Student: An arginine stands out on the target strand where our small binder lies, a positive charge amid a partly greasy surface. The target is an RNase H type-1 domain-containing protein from Araneus ventricosus, or possibly one domain of it.

Target: MGIALCFNDSSQSAYGSVVYLKFSHLDETKTAFVISKSRVAPLKKLSLPRLELMAALLGARLIASIREHFAKFNMWTDSKIVIHWIKNNPRRWKTLVQNRVAEIQEKTPPEVYTHVHKLRIMKFRQRKRQKQNKFDLFVKSIY

Starting binder: NAIKELKEIIKKKNRKILILEIVEKDGYIYVYVEFELSKYDDDDDDDGGAGIEILQLLLDKNDPNFETQLEIVKKL

Co-folded model of the target and the binder:
């Protein structure tokens, strides 16, 4: 049983979360992809911090559904604003942020959240909606 | 077979599936699903907006714990 690493990120076109499993094998640390969920950004234009908050919420929901399969988990975001929101009492924030932070805290304790510099986990491409080989596109989207 | 079982698991989630593609390559199974988000979700009207949720999974068919991976899929 290993450690789940949940990375939460957004762009103008999408927001989502990726879970990796970190484990030891032959005295080496290994990391393997487990699952991702993403959503297309809403037609209603939202600020980037709000999209990053929605990514964290999606990640909290995803981790809550699978957390019993891991010894521990960590939540990562490159948004200092989201970290600030999550590590405070939700009643400090306006309704939309308050409701999302409250659910995040209900599902995941604030202390598991850590800031990371410059995430690039979202490889959502909107140039073409052609039905191409999704296997190759998925592999590219991880890196 | 494993692909048929995965299809059954995903279809049982009581969600409207727009796209379901499962590809097996080199002992791995890659799952790509697009679900329609309900336009009447109470708390998520501001979240979704766009109406699509994408789920992606990578399963190792040769993992002795493959059945545990299937149980994870059921809980999603």

Tutor: That is the target's Arg39. The binder's third strand pairs with the target strand just before it, and its second helix lies near target Ile66 and His69. The structures, and whether each swap helps or hurts, are computed and have no experimental confirmation.

Student: What does the binder do with Glu53Leu + Leu55Ala + Leu58Val + Thr68Leu?

Tutor: The set is predicted to be tolerated, with no real change, so the start remains the working design. The pose shifts. On the third strand, Leu53 trades salt bridges to target Lys37 and Arg39 for packing on Ile35 and Lys37, while Ala55 and Val58 reach less of the target. Helix position 68 stays marginal. New contacts elsewhere may offset the losses.

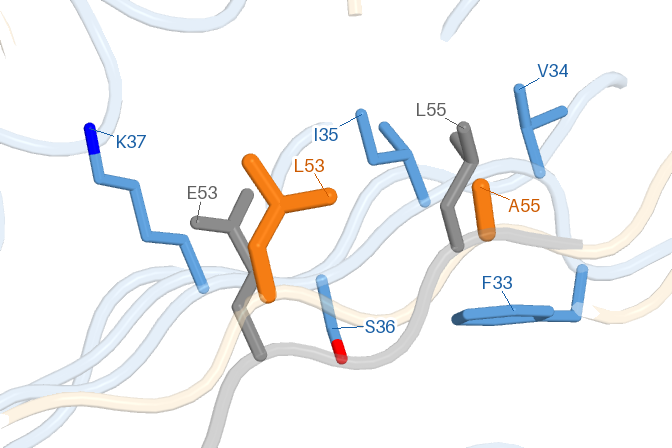
Glu53Leu and Leu55Ala near target Ile35 and Lys37, with the old binder overlaid on the new pose, old side chains gray, new ones orange and target residues blue. Here and below, any dashes link polar atoms that lie close in one sampled model; the text goes by what most predictions agree on, which may be fewer bonds.

Student: And Leu58Lys?

Tutor: A predicted gain, and it becomes the working design. Lysine's long carbon chain still rests on target Phe33, and its backbone now hydrogen-bonds to Val34. Longer strand pairing is a plausible reason.

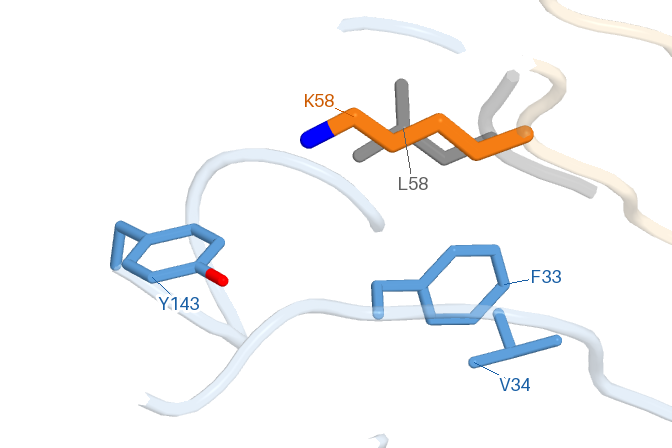
Leu58Lys beside target Phe33 and Val34.

Student: What about Asp44Glu?

Tutor: The modelled interaction is essentially unchanged, and Asp44 stays. This residue of the binder's acidic loop only grazes target Asn99 and Arg100, and glutamate finds no lasting partner.

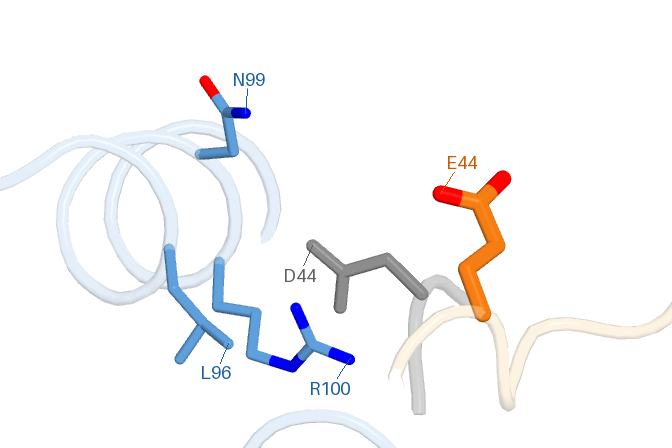
Asp44Glu near target Asn99 and Arg100.

Student: How does Asp43Pro + Glu53Leu fare?

Tutor: It is expected to hurt. In the working design, loop residue Asp43 forms salt bridges with target Arg39 and Arg61, and Glu53 with Lys37 and Arg39. Proline makes no steady contact, and leucine just packs on Lys37. Stripping acids from this basic patch probably costs something, though the blame cannot be divided.

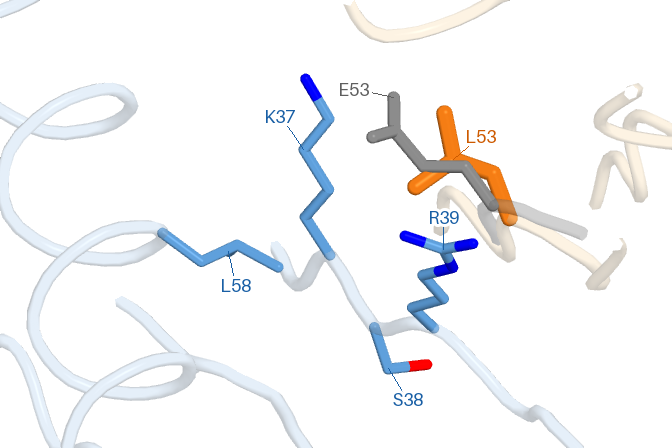
Glu53Leu near target Lys37 and Arg39.

Student: On the first strand, Glu21Asp + Val23Ile?

Tutor: A large predicted loss. Neither original residue holds a steady contact in the working design, whereas Asp21 forms a salt bridge with target Lys134 and Ile23 touches Phe135. These added contacts do not explain the result.

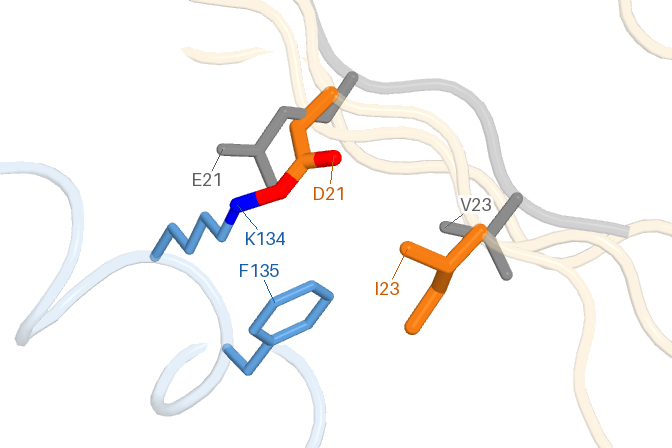
Glu21Asp and Val23Ile near target Lys134 and Phe135.

Student: Take Glu21Asn + Asp42Glu + Glu53Asp + Lys58Leu.

Tutor: The modelled interaction gets much weaker. The binder has no reliable placement, so new contacts cannot be read. The set shortens the acid facing target Lys37 and Arg39, undoes the lysine swap and again alters position 21, but no single cause can be picked out.

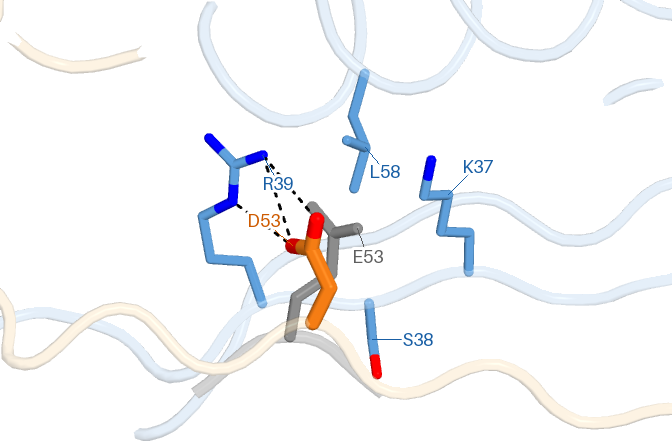
Glu53Asp near target Lys37 and Arg39.

Student: What happens with Leu37Glu + Asp43Glu?

Tutor: The pair is predicted to destabilize the complex. Leu37, on the binder's second strand, lies against target Arg39, which glutamate hardly reaches. Glu43 loses aspartate's salt bridges, and in the shifted pose Glu53 also lets go of Arg39. Placement seems to matter more than total negative charge.

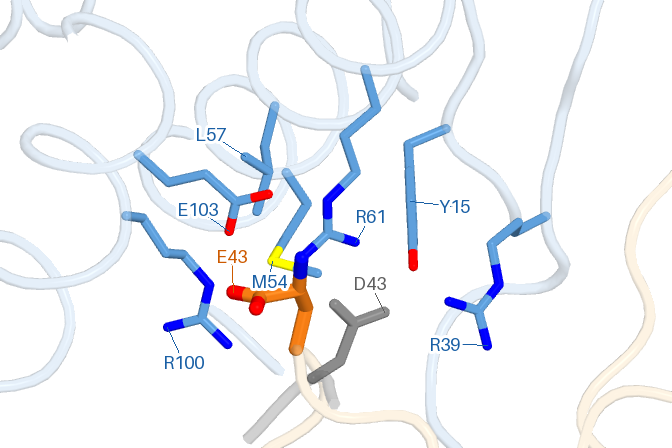
Asp43Glu near target Arg39 and Arg61.

Student: And Glu34Tyr?

Tutor: That is predicted to be damaging. Both side chains on this second-strand site merely brush target Lys134. Losing an acid near a lysine could matter, but the contacts give no clear explanation.

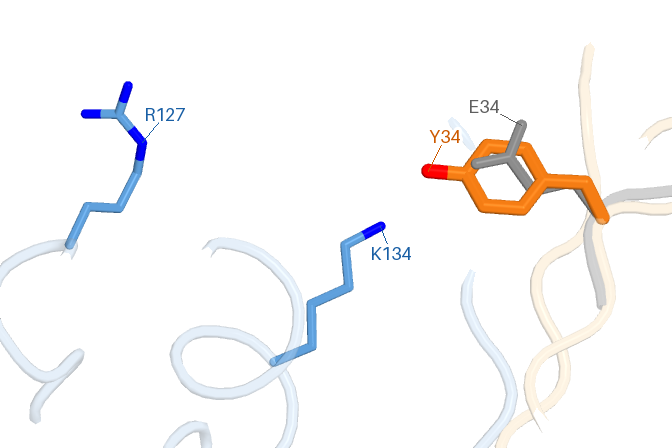
Glu34Tyr near target Arg127 and Lys134.

Student: How about Leu37Phe + Asp44Phe + Ile52Val + Glu53Met?

Tutor: A predicted loss. Phe37 and Met53 pack against target Arg39, Val52 gains a backbone bond to Val40, and Phe44 hardly engages. However, the salt bridges from position 53 vanish, the pose moves, and the backbone bond to target Val34 breaks. The greasy contacts apparently fail to compensate.

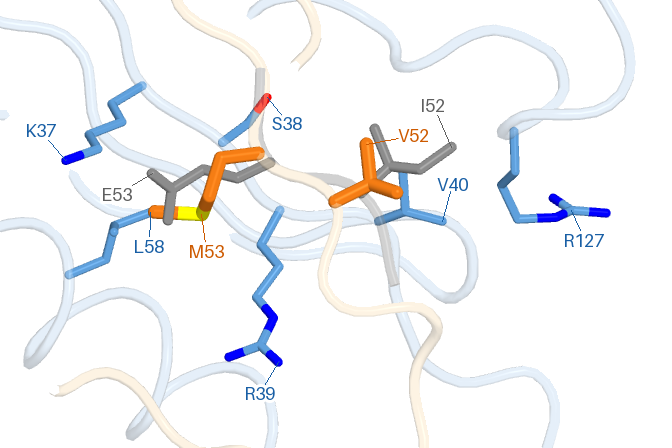
Glu53Met and Ile52Val along target Lys37, Arg39 and Val40.

Student: What does Glu21Ala do alone?

Tutor: It is expected to hurt badly, leaving no dependable pose. Glu21 has no steady target contact in the working design, yet every design replacing it falls sharply. It might support the binder's sheet or provide attraction near target Lys134, but that is inference.

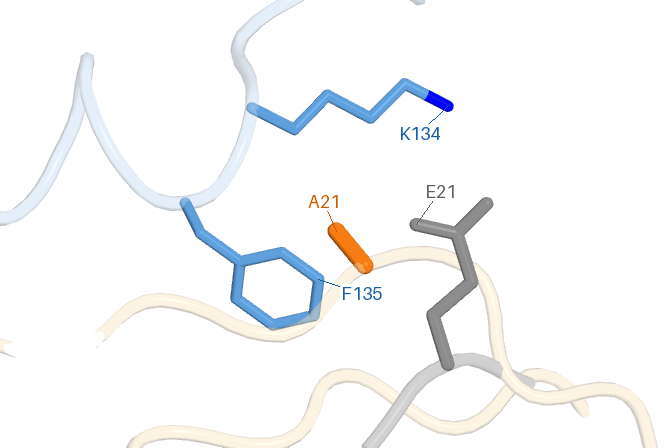
Glu21Ala near target Lys134 and Phe135, with the variant overlaid on the earlier pose.

Student: Consider Ile22Lys + Tyr30Phe + Asp43Asn + Lys58Arg.

Tutor: The modelled interaction gets weaker. Position 22 stays out of contact, Phe30 on the second strand loosens from target Phe135, and neutral Asn43 loses the arginine salt bridges. Arg58 keeps touching target Phe33 and bonds to its backbone, but the pairing with Val34 goes. Any of these could contribute.

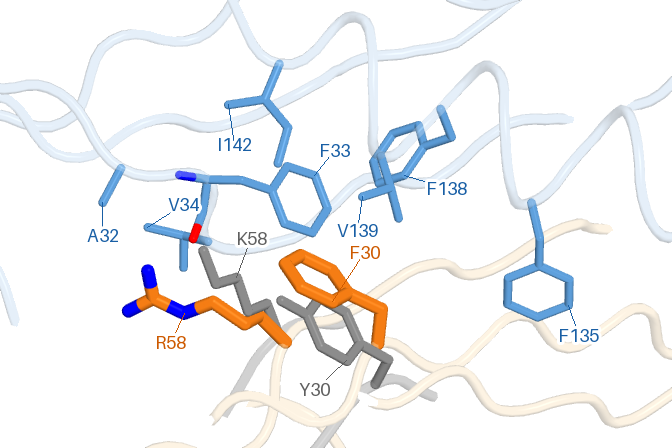
Lys58Arg and Tyr30Phe near target Phe33, Val34 and Phe135.

Student: And Asp45Asn + Gln56Glu + Lys58Leu + Lys75Ser?

Tutor: This set is predicted to stabilize the complex and becomes the working design. In a shifted pose, Glu56 keeps its strand bonds to target Ser36 while adding a salt bridge to Arg125 and packing on Phe138. Leu58 touches target Phe33 and Phe138, Ser75 trades a salt bridge with Glu68 for a hydrogen bond to His69, and Asn45 sits free. Binder Lys25 also pairs with target Asp136. Glu56 looks well matched, but the credit belongs to the group.

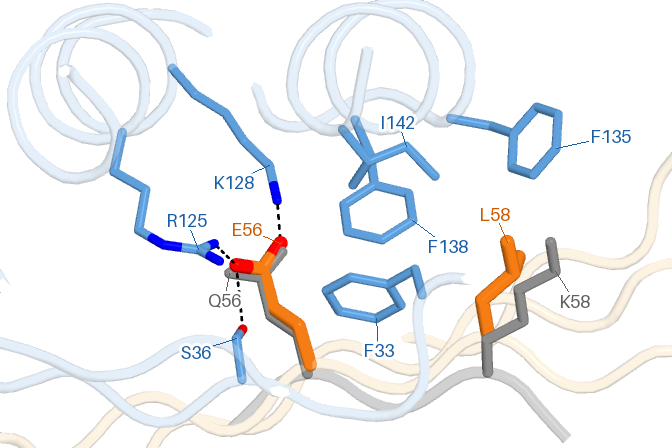
Gln56Glu and Lys58Leu near target Phe33, Ser36, Arg125 and Phe138.

Student: What about Leu55Lys?

Tutor: It is predicted to be severely damaging. Leu55, midway along the pairing strand, covers target Ile35 and Lys37. Lysine gives up Ile35 and brings its positive charge beside Lys37, and the pose moves. Repulsion and lost hydrophobic packing are the likely causes.

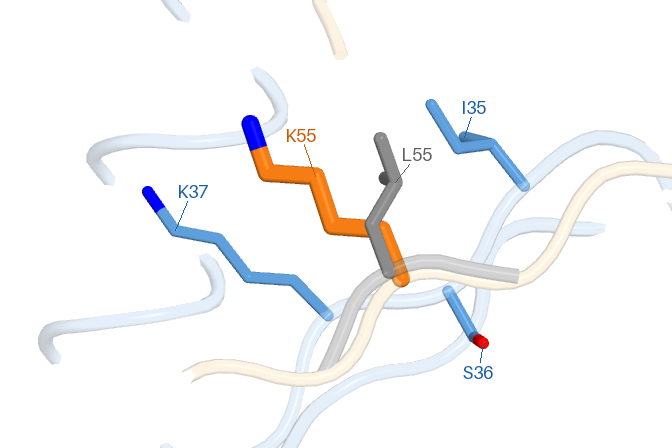
Leu55Lys beside target Ile35 and Lys37.

Student: And Glu53Asn + Ile54Ser?

Tutor: A large predicted loss, with no trustworthy pose. Asparagine lacks the charge that engaged target Lys37 and Arg39. Serine favors strands less than isoleucine does, which may undermine the backbone pairing with target Ser38.

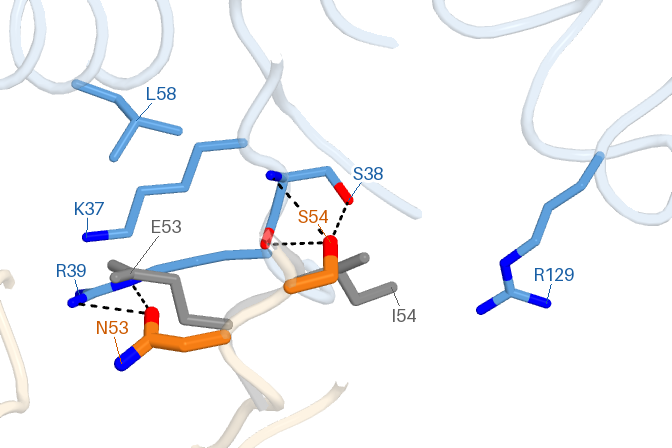
Glu53Asn and Ile54Ser near target Lys37, Ser38 and Arg39.

Student: How does Asp44Tyr + Ile72His do?

Tutor: It is expected to hurt. Tyr44 finds no stable contact. On the second helix, Ile72 nestles against target Val34, Ile66 and His69, while histidine instead hydrogen-bonds to Glu68 and His69. The pose shifts, and the salt bridges to target Arg125 and Asp136 go. Polar bonds may be poor substitutes for that packing.

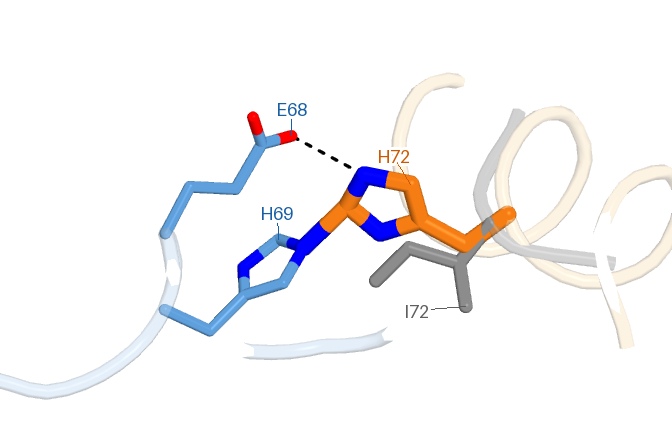
Ile72His near target Glu68 and His69, with the old binder overlaid on the new pose.

Student: What comes of Ala50Pro + Asn65Asp?

Tutor: The pair is predicted to be advantageous and is carried forward. Both lie in loops: Pro50 makes no steady contact, and Asp65 just skims target Phe23 and His25. Elsewhere, binder Leu57 and Leu59 settle on target Phe33, and Leu58 pairs with the Val34 backbone, though a few contacts are lost. The effect may be indirect, through loop shape.

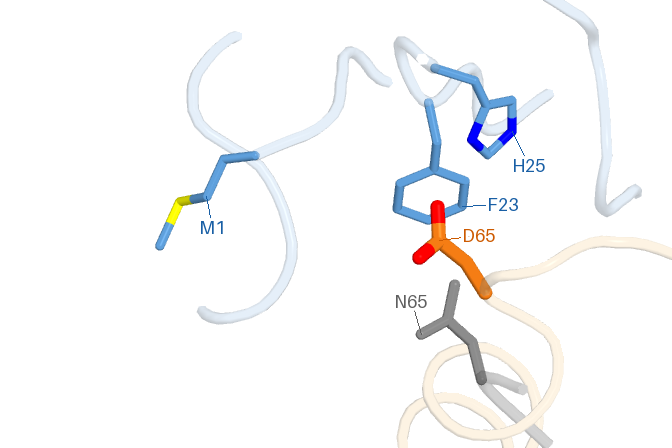
Asn65Asp near target Phe23 and His25.

Student: And Asp47Gly?

Tutor: The modelled interaction gets far weaker. Asp47, in the acidic loop, leans on target Lys44, which glycine scarcely touches. The pose shifts and binder Lys25 loses target Phe135 and Asp136. Lost charge or added flexibility could be responsible.

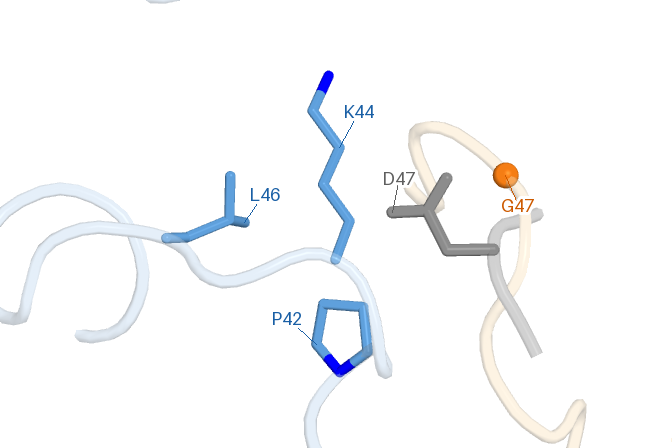
Asp47Gly near target Lys44.

Student: What about Thr68His?

Tutor: It is predicted to be tolerated but brings no benefit, so threonine stays. Thr68 rests on target Phe23, whereas histidine only brushes His69. This helix position seems permissive, as leucine there also suggested.

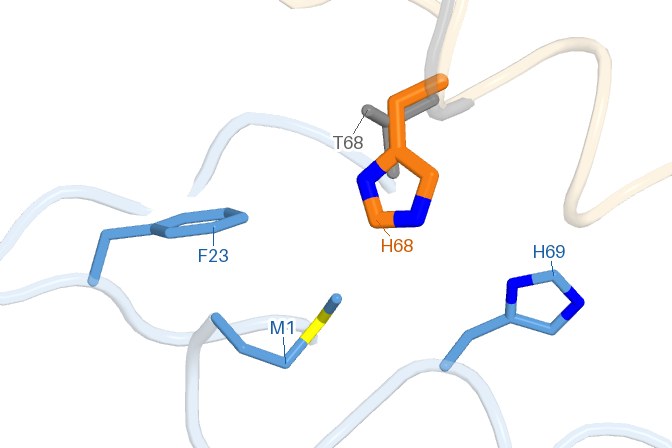
Thr68His near target Phe23 and His69.

Student: And Ile72Asp + Val73Tyr?

Tutor: They are predicted to destabilize the complex greatly. Ile72 now contacts target Leu21, Phe33, Ile66 and His69, while aspartate offers only a hydrogen bond to His69. Bulky Tyr73 touches target Ile35 where valine touched Phe33, and the pose shifts. A charge in this greasy patch is probably costly, although the tyrosine may share the blame.

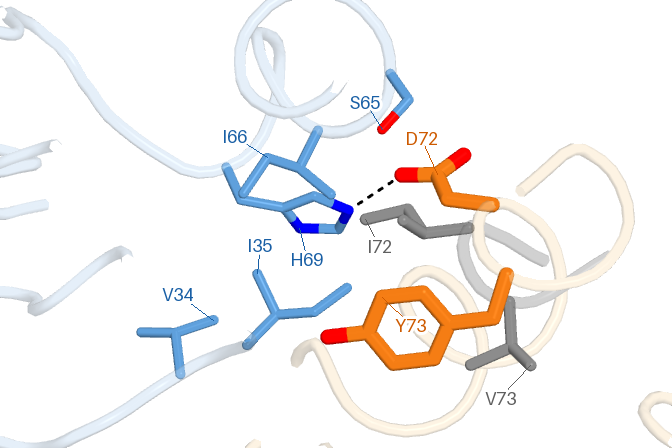
Ile72Asp and Val73Tyr near target Ile35, Ile66 and His69, with the old binder overlaid on the new pose.

Student: Which design comes out best overall?

Tutor: The one carrying Asp45Asn + Ala50Pro + Gln56Glu + Asn65Asp + Lys75Ser, with position 58 back at leucine. It shows a large predicted gain over the start, and its modelled interface is confident.

Final binder: NAIKELKEIIKKKNRKILILEIVEKDGYIYVYVEFELSKYDDDDNDDGGPGIEILELLLDKNDPDFETQLEIVKSL

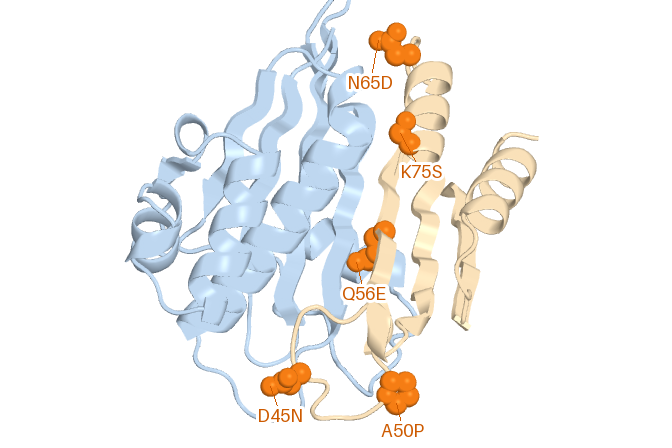
The whole final complex, with the target pale blue, the binder pale orange and side chains differing from the start as orange spheres.

Student: So what does this target want from a binder?

Tutor: The predictions favor a strand whose positions 54, 56, 58 and 60 pair with the backbone of target Ser38, Ser36, Val34 and Ala32. They favor hydrophobic side chains around it: binder Leu55 against the stem of target Lys37, Leu57, Leu59 and Val73 on Phe33, Ile72 on the patch around Ile66, and Tyr30 on Phe135 and Phe138.

They also favor well-placed acids: binder Asp43 and Glu53 at target Arg39, Glu56 at Arg125, Asp47 near Lys44, and Glu21, which pairs with Lys134 in the final design. Several of these preferences rest on grouped swaps. The changes to avoid, by these predictions, are a positive charge at binder position 55, polar residues at 72, glycine at 47, tyrosine at 34, and replacing Glu21 or Asp43, even with another acid.